The target was a bacterial cupin type-2 domain-containing protein.

Target sequence: MAFLKENNMDKEIIGPERKRYLGHTDQLMMVVIDFYDGPGEAADPPHSHPHEQISYVAAGELIVHIGDDSTRLGPGDIFTVPPNVAHTVQLLSKHVRLVDTFTPLREDFLK

Starting minibinder sequence: SPAARERKQVLKLAFAFNKVVVEKVKALKKEGSEEAKAKIKELEGLNYSMGKNYAKMTAEDAQKYLDEAEAVN

The predicted pose of the binder on its target:
């Protein structure tokens, strides 16, 4: 059983004013992403992946687009993404923290 | 605003583009031929290019990406 304390974890810079860190088991991955460049004038580029995703909004507010649907979410809210469904976000606050979970592992996030 | 409407259209076309790429890659993987593998690489290249240019593209540019993905058979 591993303990991963935030202040001891390597944070990857994934864009200007955007950072992430992650932990995983053999089958589950949790990624914490901080966005500091909101509010955005538009949504980010959409993407898809074969991995199932459940995400939790830990801080801030955003519009989440999943397939043909979208809605505004804030702290405490959850969204789910089936395999291969396109999704993206538009930041509505300066800071947004998302907790994204995936199965299987996002191998493209591993160094 | 006109700029905001164009960004919404770009987003809509990007979603349609992603759906076409995903569906075609899935079908081509099932086919499994060397020709199918080459087409997968072509679609992956389009996807990379779309992402790289997304922030600056017009709706016309986004439509061209969608048309190009639809043309891969």
């Amino acid at each position: 059983m591993a303990f991963l304390k935030e202040n001891n974890m390597d944070k990857e810079i994934i864009g200007p004013e955007r950072k992430r860190y992650l932990g995983h088991t053999d089958q589950l991955m949790m990624v914490v992403i901080d966005f500091y460049d909101g509010p955005g004038e538009a949504a980010d580029p959409p993407h898809s992946h074969p991995h199932e995703q459940i995400s939790y909004v830990a801080a801030g507010e955003l519009i989440v687009h999943i397939g043909d649907d979208s809605t505004r979410l804030g702290p405490g809210d959850i969204f789910t993404v089936p395999p291969n469904v396109a999704h993206t976000v538009q930041l509505l606050s300066k800071h947004v923290r998302l907790v994204d979970t995936f199965t299987p592992l996002r191998e493209d996030f591993l160094k | 605003s006109p700029a905001a409407r164009e960004r919404k259209q770009v987003l809509k076309l990007a979603f349609a583009f992603n759906k076409v790429v995903v569906e075609k890659v899935k079908a081509l993987k099932k086919e499994g031929s060397e020709e199918a593998k080459a087409k997968i690489k072509e679609l992956e290249g389009l996807n990379y290019s779309m992402g790289k240019n997304y922030a600056k593209m017009t709706a016309e540019d986004a439509q061209k990406y969608l048309d190009e993905a639809e043309a891969v058979n």

All structures and changes in binding described here were predicted by computation, and none was measured.

Round 1 made two mutations in the binder, N to L at position 18 and Y to K at position 54. The variant ranked lower than the starting design, which remained the reference, the best design so far. In that design, N18 on helix 1 hydrogen-bonded to target S48 and touched A86, while Y54 on helix 2 lay against the target loop residues D44, P45 and P46. The variant could not be placed reliably on the target, so its contacts were unknown, and neither mutation could be blamed alone.

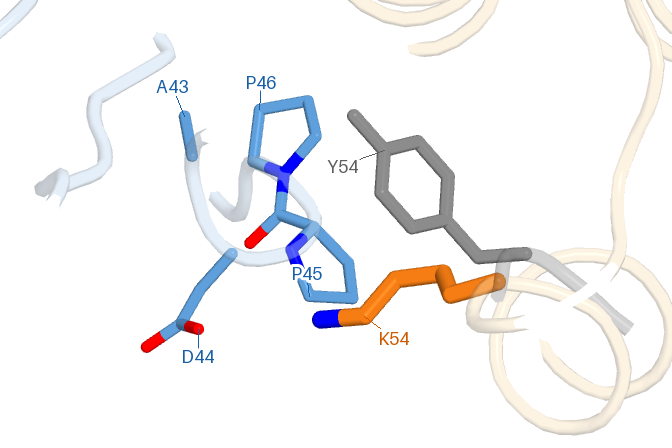
Y to K at position 54, overlaid on the reference pose near target D44, P45 and P46, with the old side chain gray, the new one orange and target residues blue. The close-ups each come from a single predicted structure, whose polar contacts are dashed; the text goes by what most predictions agree on, which may be fewer bonds.

Round 2 changed F to N at position 15, which was predicted to be damaging. From helix 1, F15 had covered a broad target patch made of P46, H65, G67, A86, H87 and T88. No dependable binding arrangement emerged with asparagine. A small polar amide probably could not replace the surface that the phenyl ring buried across these strands and loops.

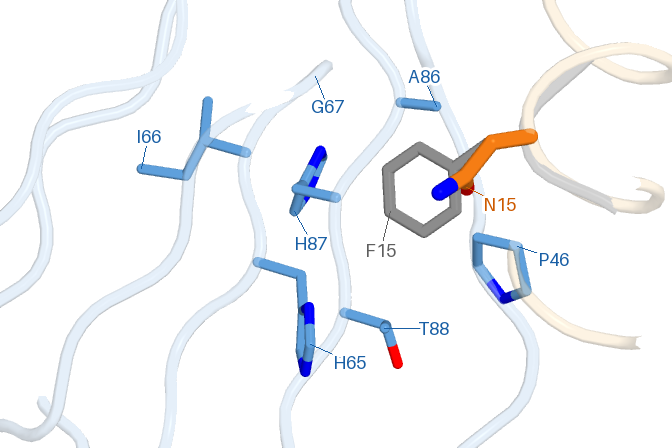
F to N at position 15, overlaid on the reference pose near target P46, H65, A86 and T88.

Round 3 combined G to K at position 51 with Y to F at position 54, and the pair outperformed the reference in silico. On helix 2, G51 had made no lasting contact, whereas K51 rested against target P45. F54 kept the tyrosine's contacts with target D44, P45 and P46, suggesting that the hydroxyl was dispensable. Lysine may also have steadied the helix relative to glycine, but the two mutations were not tested separately. Both were carried forward.

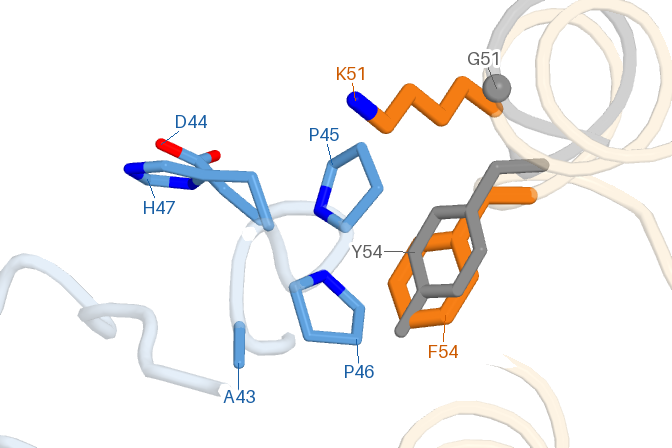
G to K at position 51 and Y to F at position 54, beside target residues A43 through H47.

In round 4, F to V at position 54 gave a much poorer predicted binder. The ring had lain along target D44, P45 and P46, and without it the binder's placement was uncertain. Valine is also hydrophobic, so the loss suggested that this site needed the reach or flat face of an aromatic side chain.

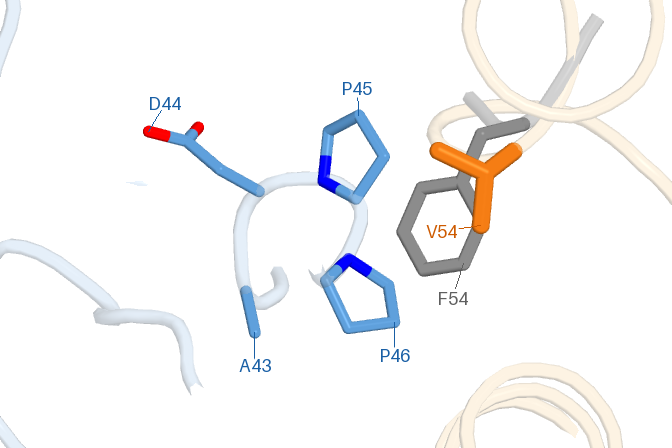
F to V at position 54, overlaid on the reference pose near target D44, P45 and P46.

Round 5 changed N to V at position 18, and the design ranked far higher. The binder gave up its hydrogen bond to target S48, kept its contact with A86 and gained one with P46. A compact nonpolar group seemed to suit these proline and alanine neighbors better than an amide, which must shed water to be buried. This variant became the reference.

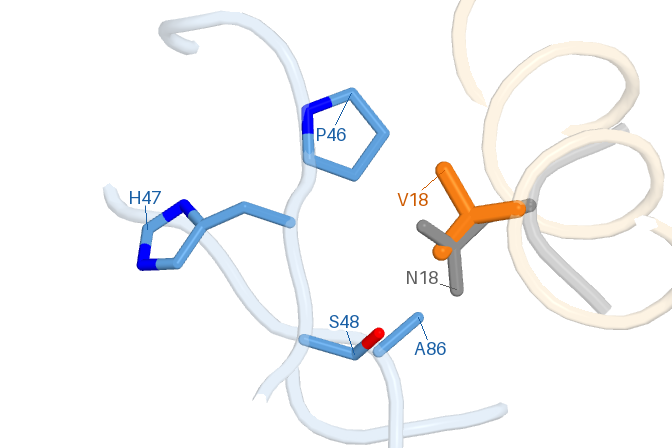
N to V at position 18, with target P46, H47, S48 and A86.

Round 6 tried F to Q at position 54, a mutation predicted to be severely damaging. No trustworthy pose showed what became of the contacts with target D44, P45 and P46. Glutamine reaches farther than valine, but its flexible, polar side chain was presumably a poor substitute for an aromatic face against proline rings.

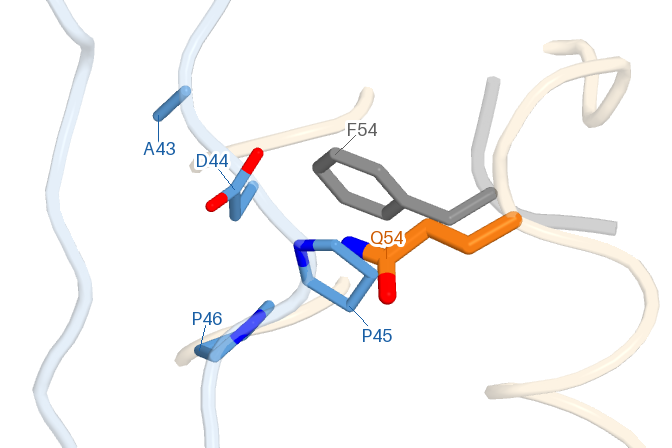
F to Q at position 54, with target A43, D44, P45 and P46.

Round 7 paired K to H at position 26 with M to F at position 50, and the variant underperformed in silico. Neither residue at position 26, on helix 1, engaged the target steadily. On helix 2, F50 pressed against target P46, which M50 had only grazed, but binder K51 lost its contact with target P45. The rigid ring may have gained its contact at a neighbor's expense, although a cost from the histidine could not be excluded.

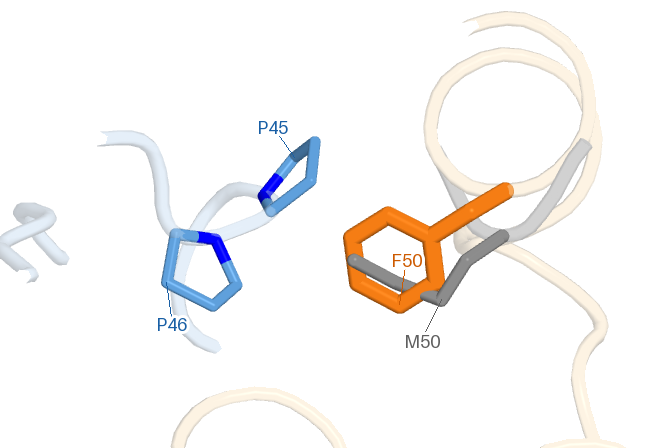
M to F at position 50, with target P45 and P46.

Round 8 introduced F to Q at position 15 and F to I at position 54, giving a far poorer predicted binder. This removed both the ring covering the target patch around H65 and A86 and the ring lying along target D44 to P46. The complex could not be modelled with confidence. Earlier single mutations had shown each position to be sensitive, so both losses may have contributed.

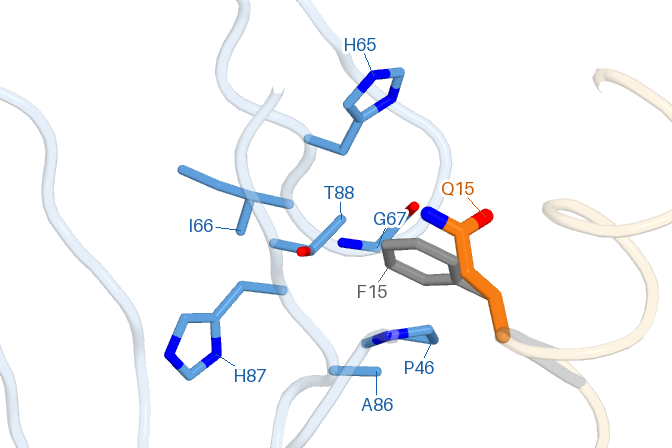
F to Q at position 15, overlaid on the reference pose near target P46, H65, A86 and H87.

With A to K at position 14, the round 9 design ranked far lower. The methyl group of A14, on helix 1, had sat directly against target P46. The lysine variant had no well-defined position on the target, plausibly because a long, charged side chain could not fit where the helix came so close to the loop.

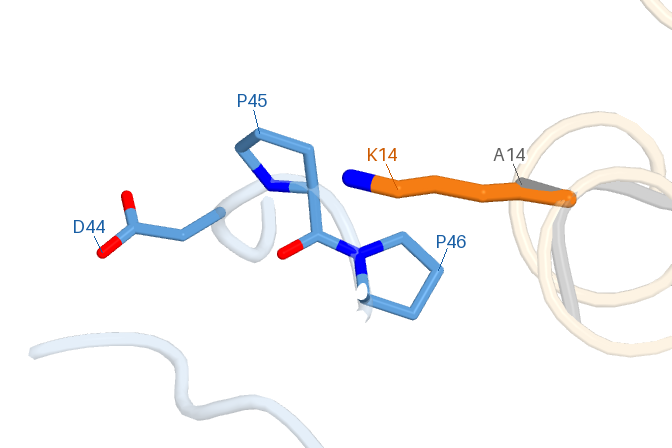
A to K at position 14, overlaid on the reference pose near target D44, P45 and P46.

Round 10 brought F to L at position 17 and K to Q at position 26, which together were predicted to be advantageous. Position 17, on helix 1, made no persistent target contact before or after. Q26 just brushed target N84, where the lysine had held no contact. Elsewhere, binder V18 gained a contact with target H47, and binder M50 settled against target P46. The mutated residues' own contacts explained little, so the benefit may have come from a small adjustment in how the helices sat. Neither mutation could take sole credit, and both entered the reference.

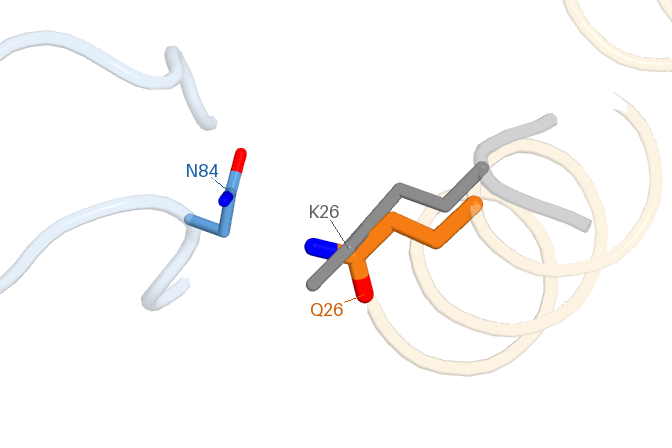
K to Q at position 26, with target N84.

In round 11, A to R at position 14 and Q to N at position 26 made the design underperform by a wide margin in silico. Its pose was too uncertain for contacts to be read. Q26 had only a glancing contact with target N84 to lose, whereas A14 had been snug against target P46. Given the result with lysine at position 14, the bulky arginine was the likelier cause.

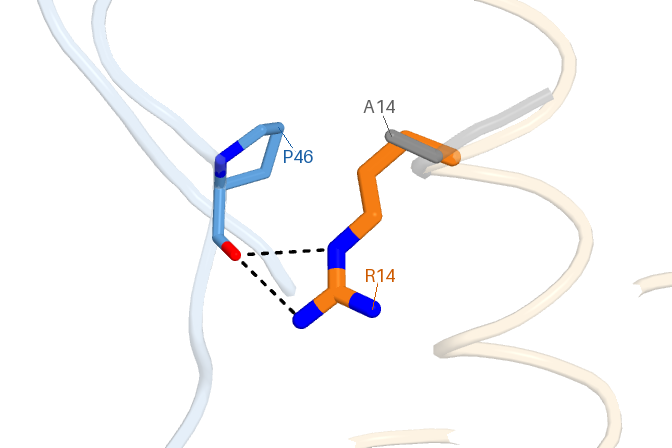
A to R at position 14, with target P46.

Round 12 changed F to R at position 15 and K to L at position 51. The pair was predicted to be highly damaging, and no reliable complex emerged. In the reference, K51 now lay against target H47 as well as P45, and F15 still covered its broad patch. Arginine is large and has a flat end, but burying its charge in the phenyl ring's place was probably costly. This round alone could not divide the loss between the mutations.

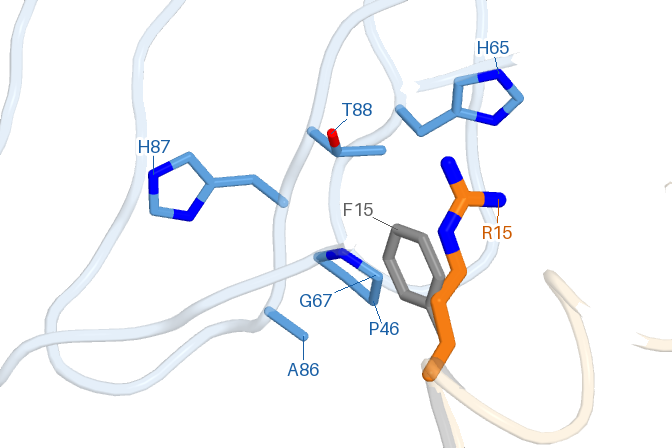
F to R at position 15, overlaid on the reference pose near target P46, H65, H87 and T88.

Round 13 combined V to Q at position 22 with F to V at position 54, and the result ranked much lower. On helix 1, Q22 touched target N84 as V22 had. V54, however, reached only target P45, giving up D44 and P46, and binder K51 lost its contact with target H47. Valine at position 54 had already been very costly alone, and its shrunken footprint suggested why. The effect of the glutamine remained unresolved.

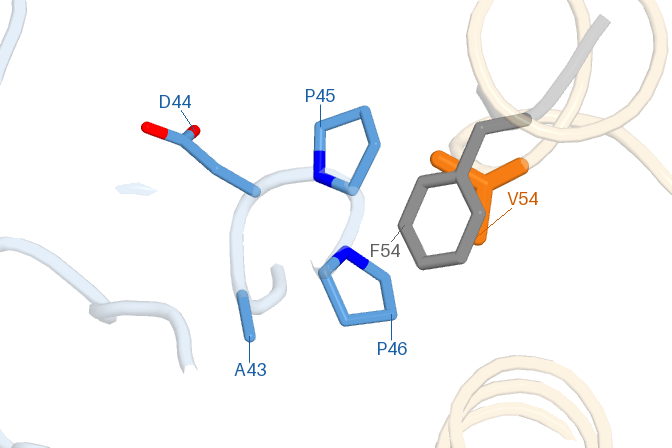
F to V at position 54, with target A43, D44, P45 and P46.

F to W at position 15 and V to K at position 18, tested in round 14, produced a much poorer predicted binder. F15 and V18 had sat about one helical turn apart, sharing target P46 and A86, and the variant found no convincing placement. The larger indole may have overfilled its site, or the lysine may have put a charge into a largely nonpolar contact. Whether tryptophan alone would fit was left open.

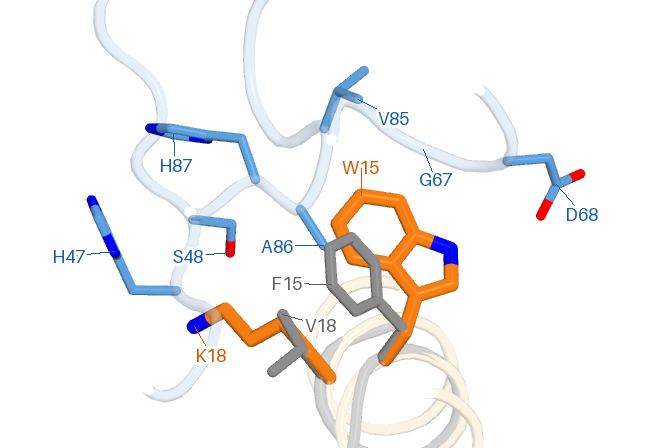
F to W at position 15 and V to K at position 18, overlaid on the reference pose near target H47, S48, G67 and A86.

Round 15 changed Y to D at position 48, which was predicted to be tolerated, with the ranking about the same. Neither side chain at this helix 2 position held a contact with the target. That probably explained why exchanging an aromatic ring for a small acid mattered so little. The reference kept its tyrosine.

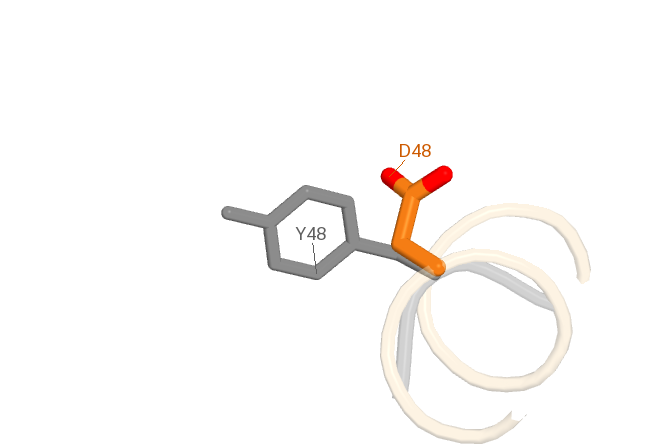
Y to D at position 48, with no target residue near enough to be drawn.

In round 16, K to L at position 51 ranked lower than the reference. Leucine preserved the contact with target P45 but lost the one with H47. Lysine's long, flexible chain apparently spanned this stretch of loop better than a shorter, branched one. The loss was milder than in round 12, which implied that arginine at position 15 had added to the damage there.

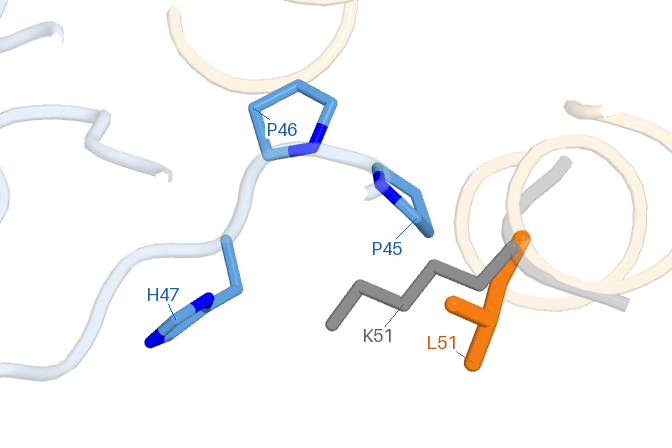
K to L at position 51, with target P45, P46 and H47.

Round 17 paired L to D at position 11 with V to R at position 18, and the variant fell far behind in silico. In the reference, L11 on helix 1 leaned on target A43, and V18 nestled among target P46, H47 and A86. The new contacts could not be determined. Each mutation put a charge in place of a nonpolar interface residue, so either could have disrupted the packing.

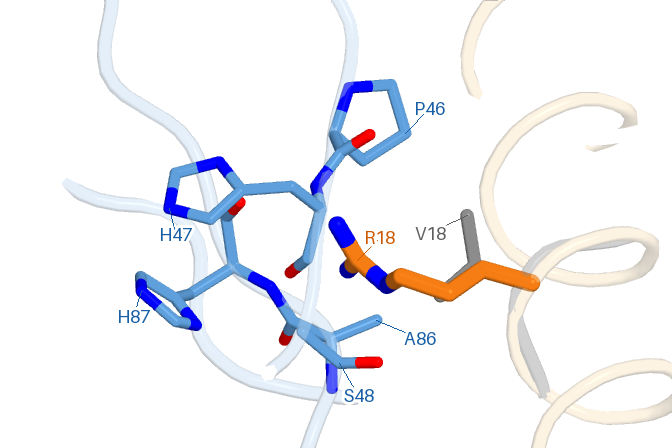
V to R at position 18, overlaid on the reference pose near target P46, H47, S48 and A86.

Round 18 changed A to L at position 14 and K to M at position 51, a combination that ranked far lower. L14 still touched target P46, while M51 kept target P45 but not H47. Binder L11 gained a contact with target P46, but binder M50 and F54 both lost theirs. The leucine may have crowded that proline away from helix 2, consistent with the other large residues tried at position 14, though the methionine could have shared the blame.

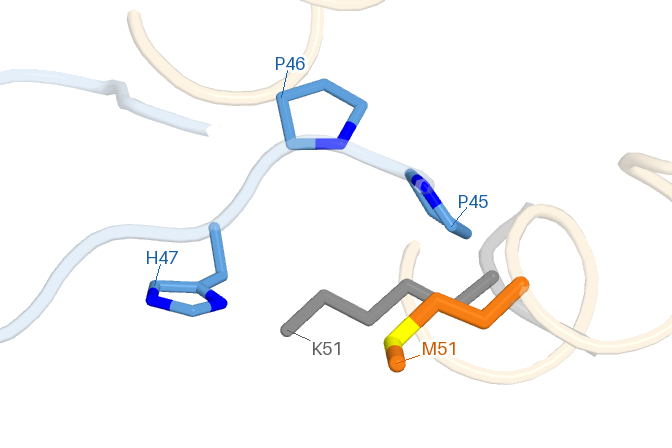
K to M at position 51, with target P45, P46 and H47.

The best design overall was the round 10 variant, which ranked far higher than the start and had a confidently predicted interface. It carried F to L at position 17, N to V at position 18, K to Q at position 26, G to K at position 51 and Y to F at position 54.

Final minibinder sequence: SPAARERKQVLKLAFALVKVVVEKVQALKKEGSEEAKAKIKELEGLNYSMKKNFAKMTAEDAQKYLDEAEAVN

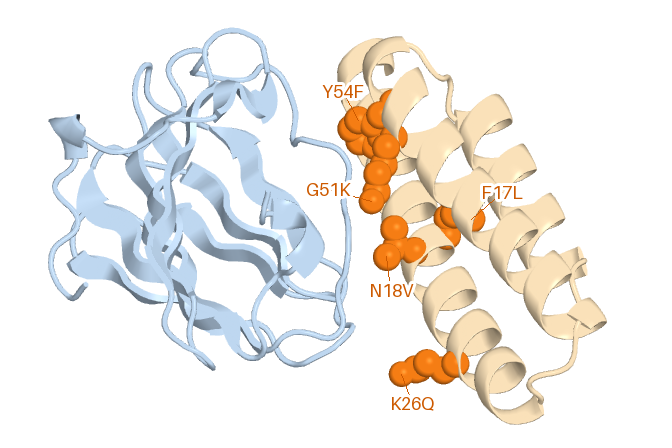
The whole final complex, with the target pale blue, the binder pale orange and the side chains that differ from the start as orange spheres.

The predictions favored a binder that held the target loop around P45 and P46 between two helices, mainly through nonpolar contact. Two phenylalanines carried the interface, binder F15 on the target patch around H65 and A86, and binder F54 along target D44 to P46. Nearby, the preferred binder residues were a tiny alanine at position 14, a compact nonpolar valine at position 18 and a long lysine at position 51 that reached both target P45 and H47. Binder L11, V22 and M50 added supporting contacts, although none was mutated alone, while position 48 accepted a very different side chain. The predictions disfavored replacing either ring with a non-aromatic residue, enlarging position 14 or trading K51 for leucine. Charged residues at positions 11 and 18 and a ring at position 50 also looked unfavorable, but that evidence came only from paired mutations.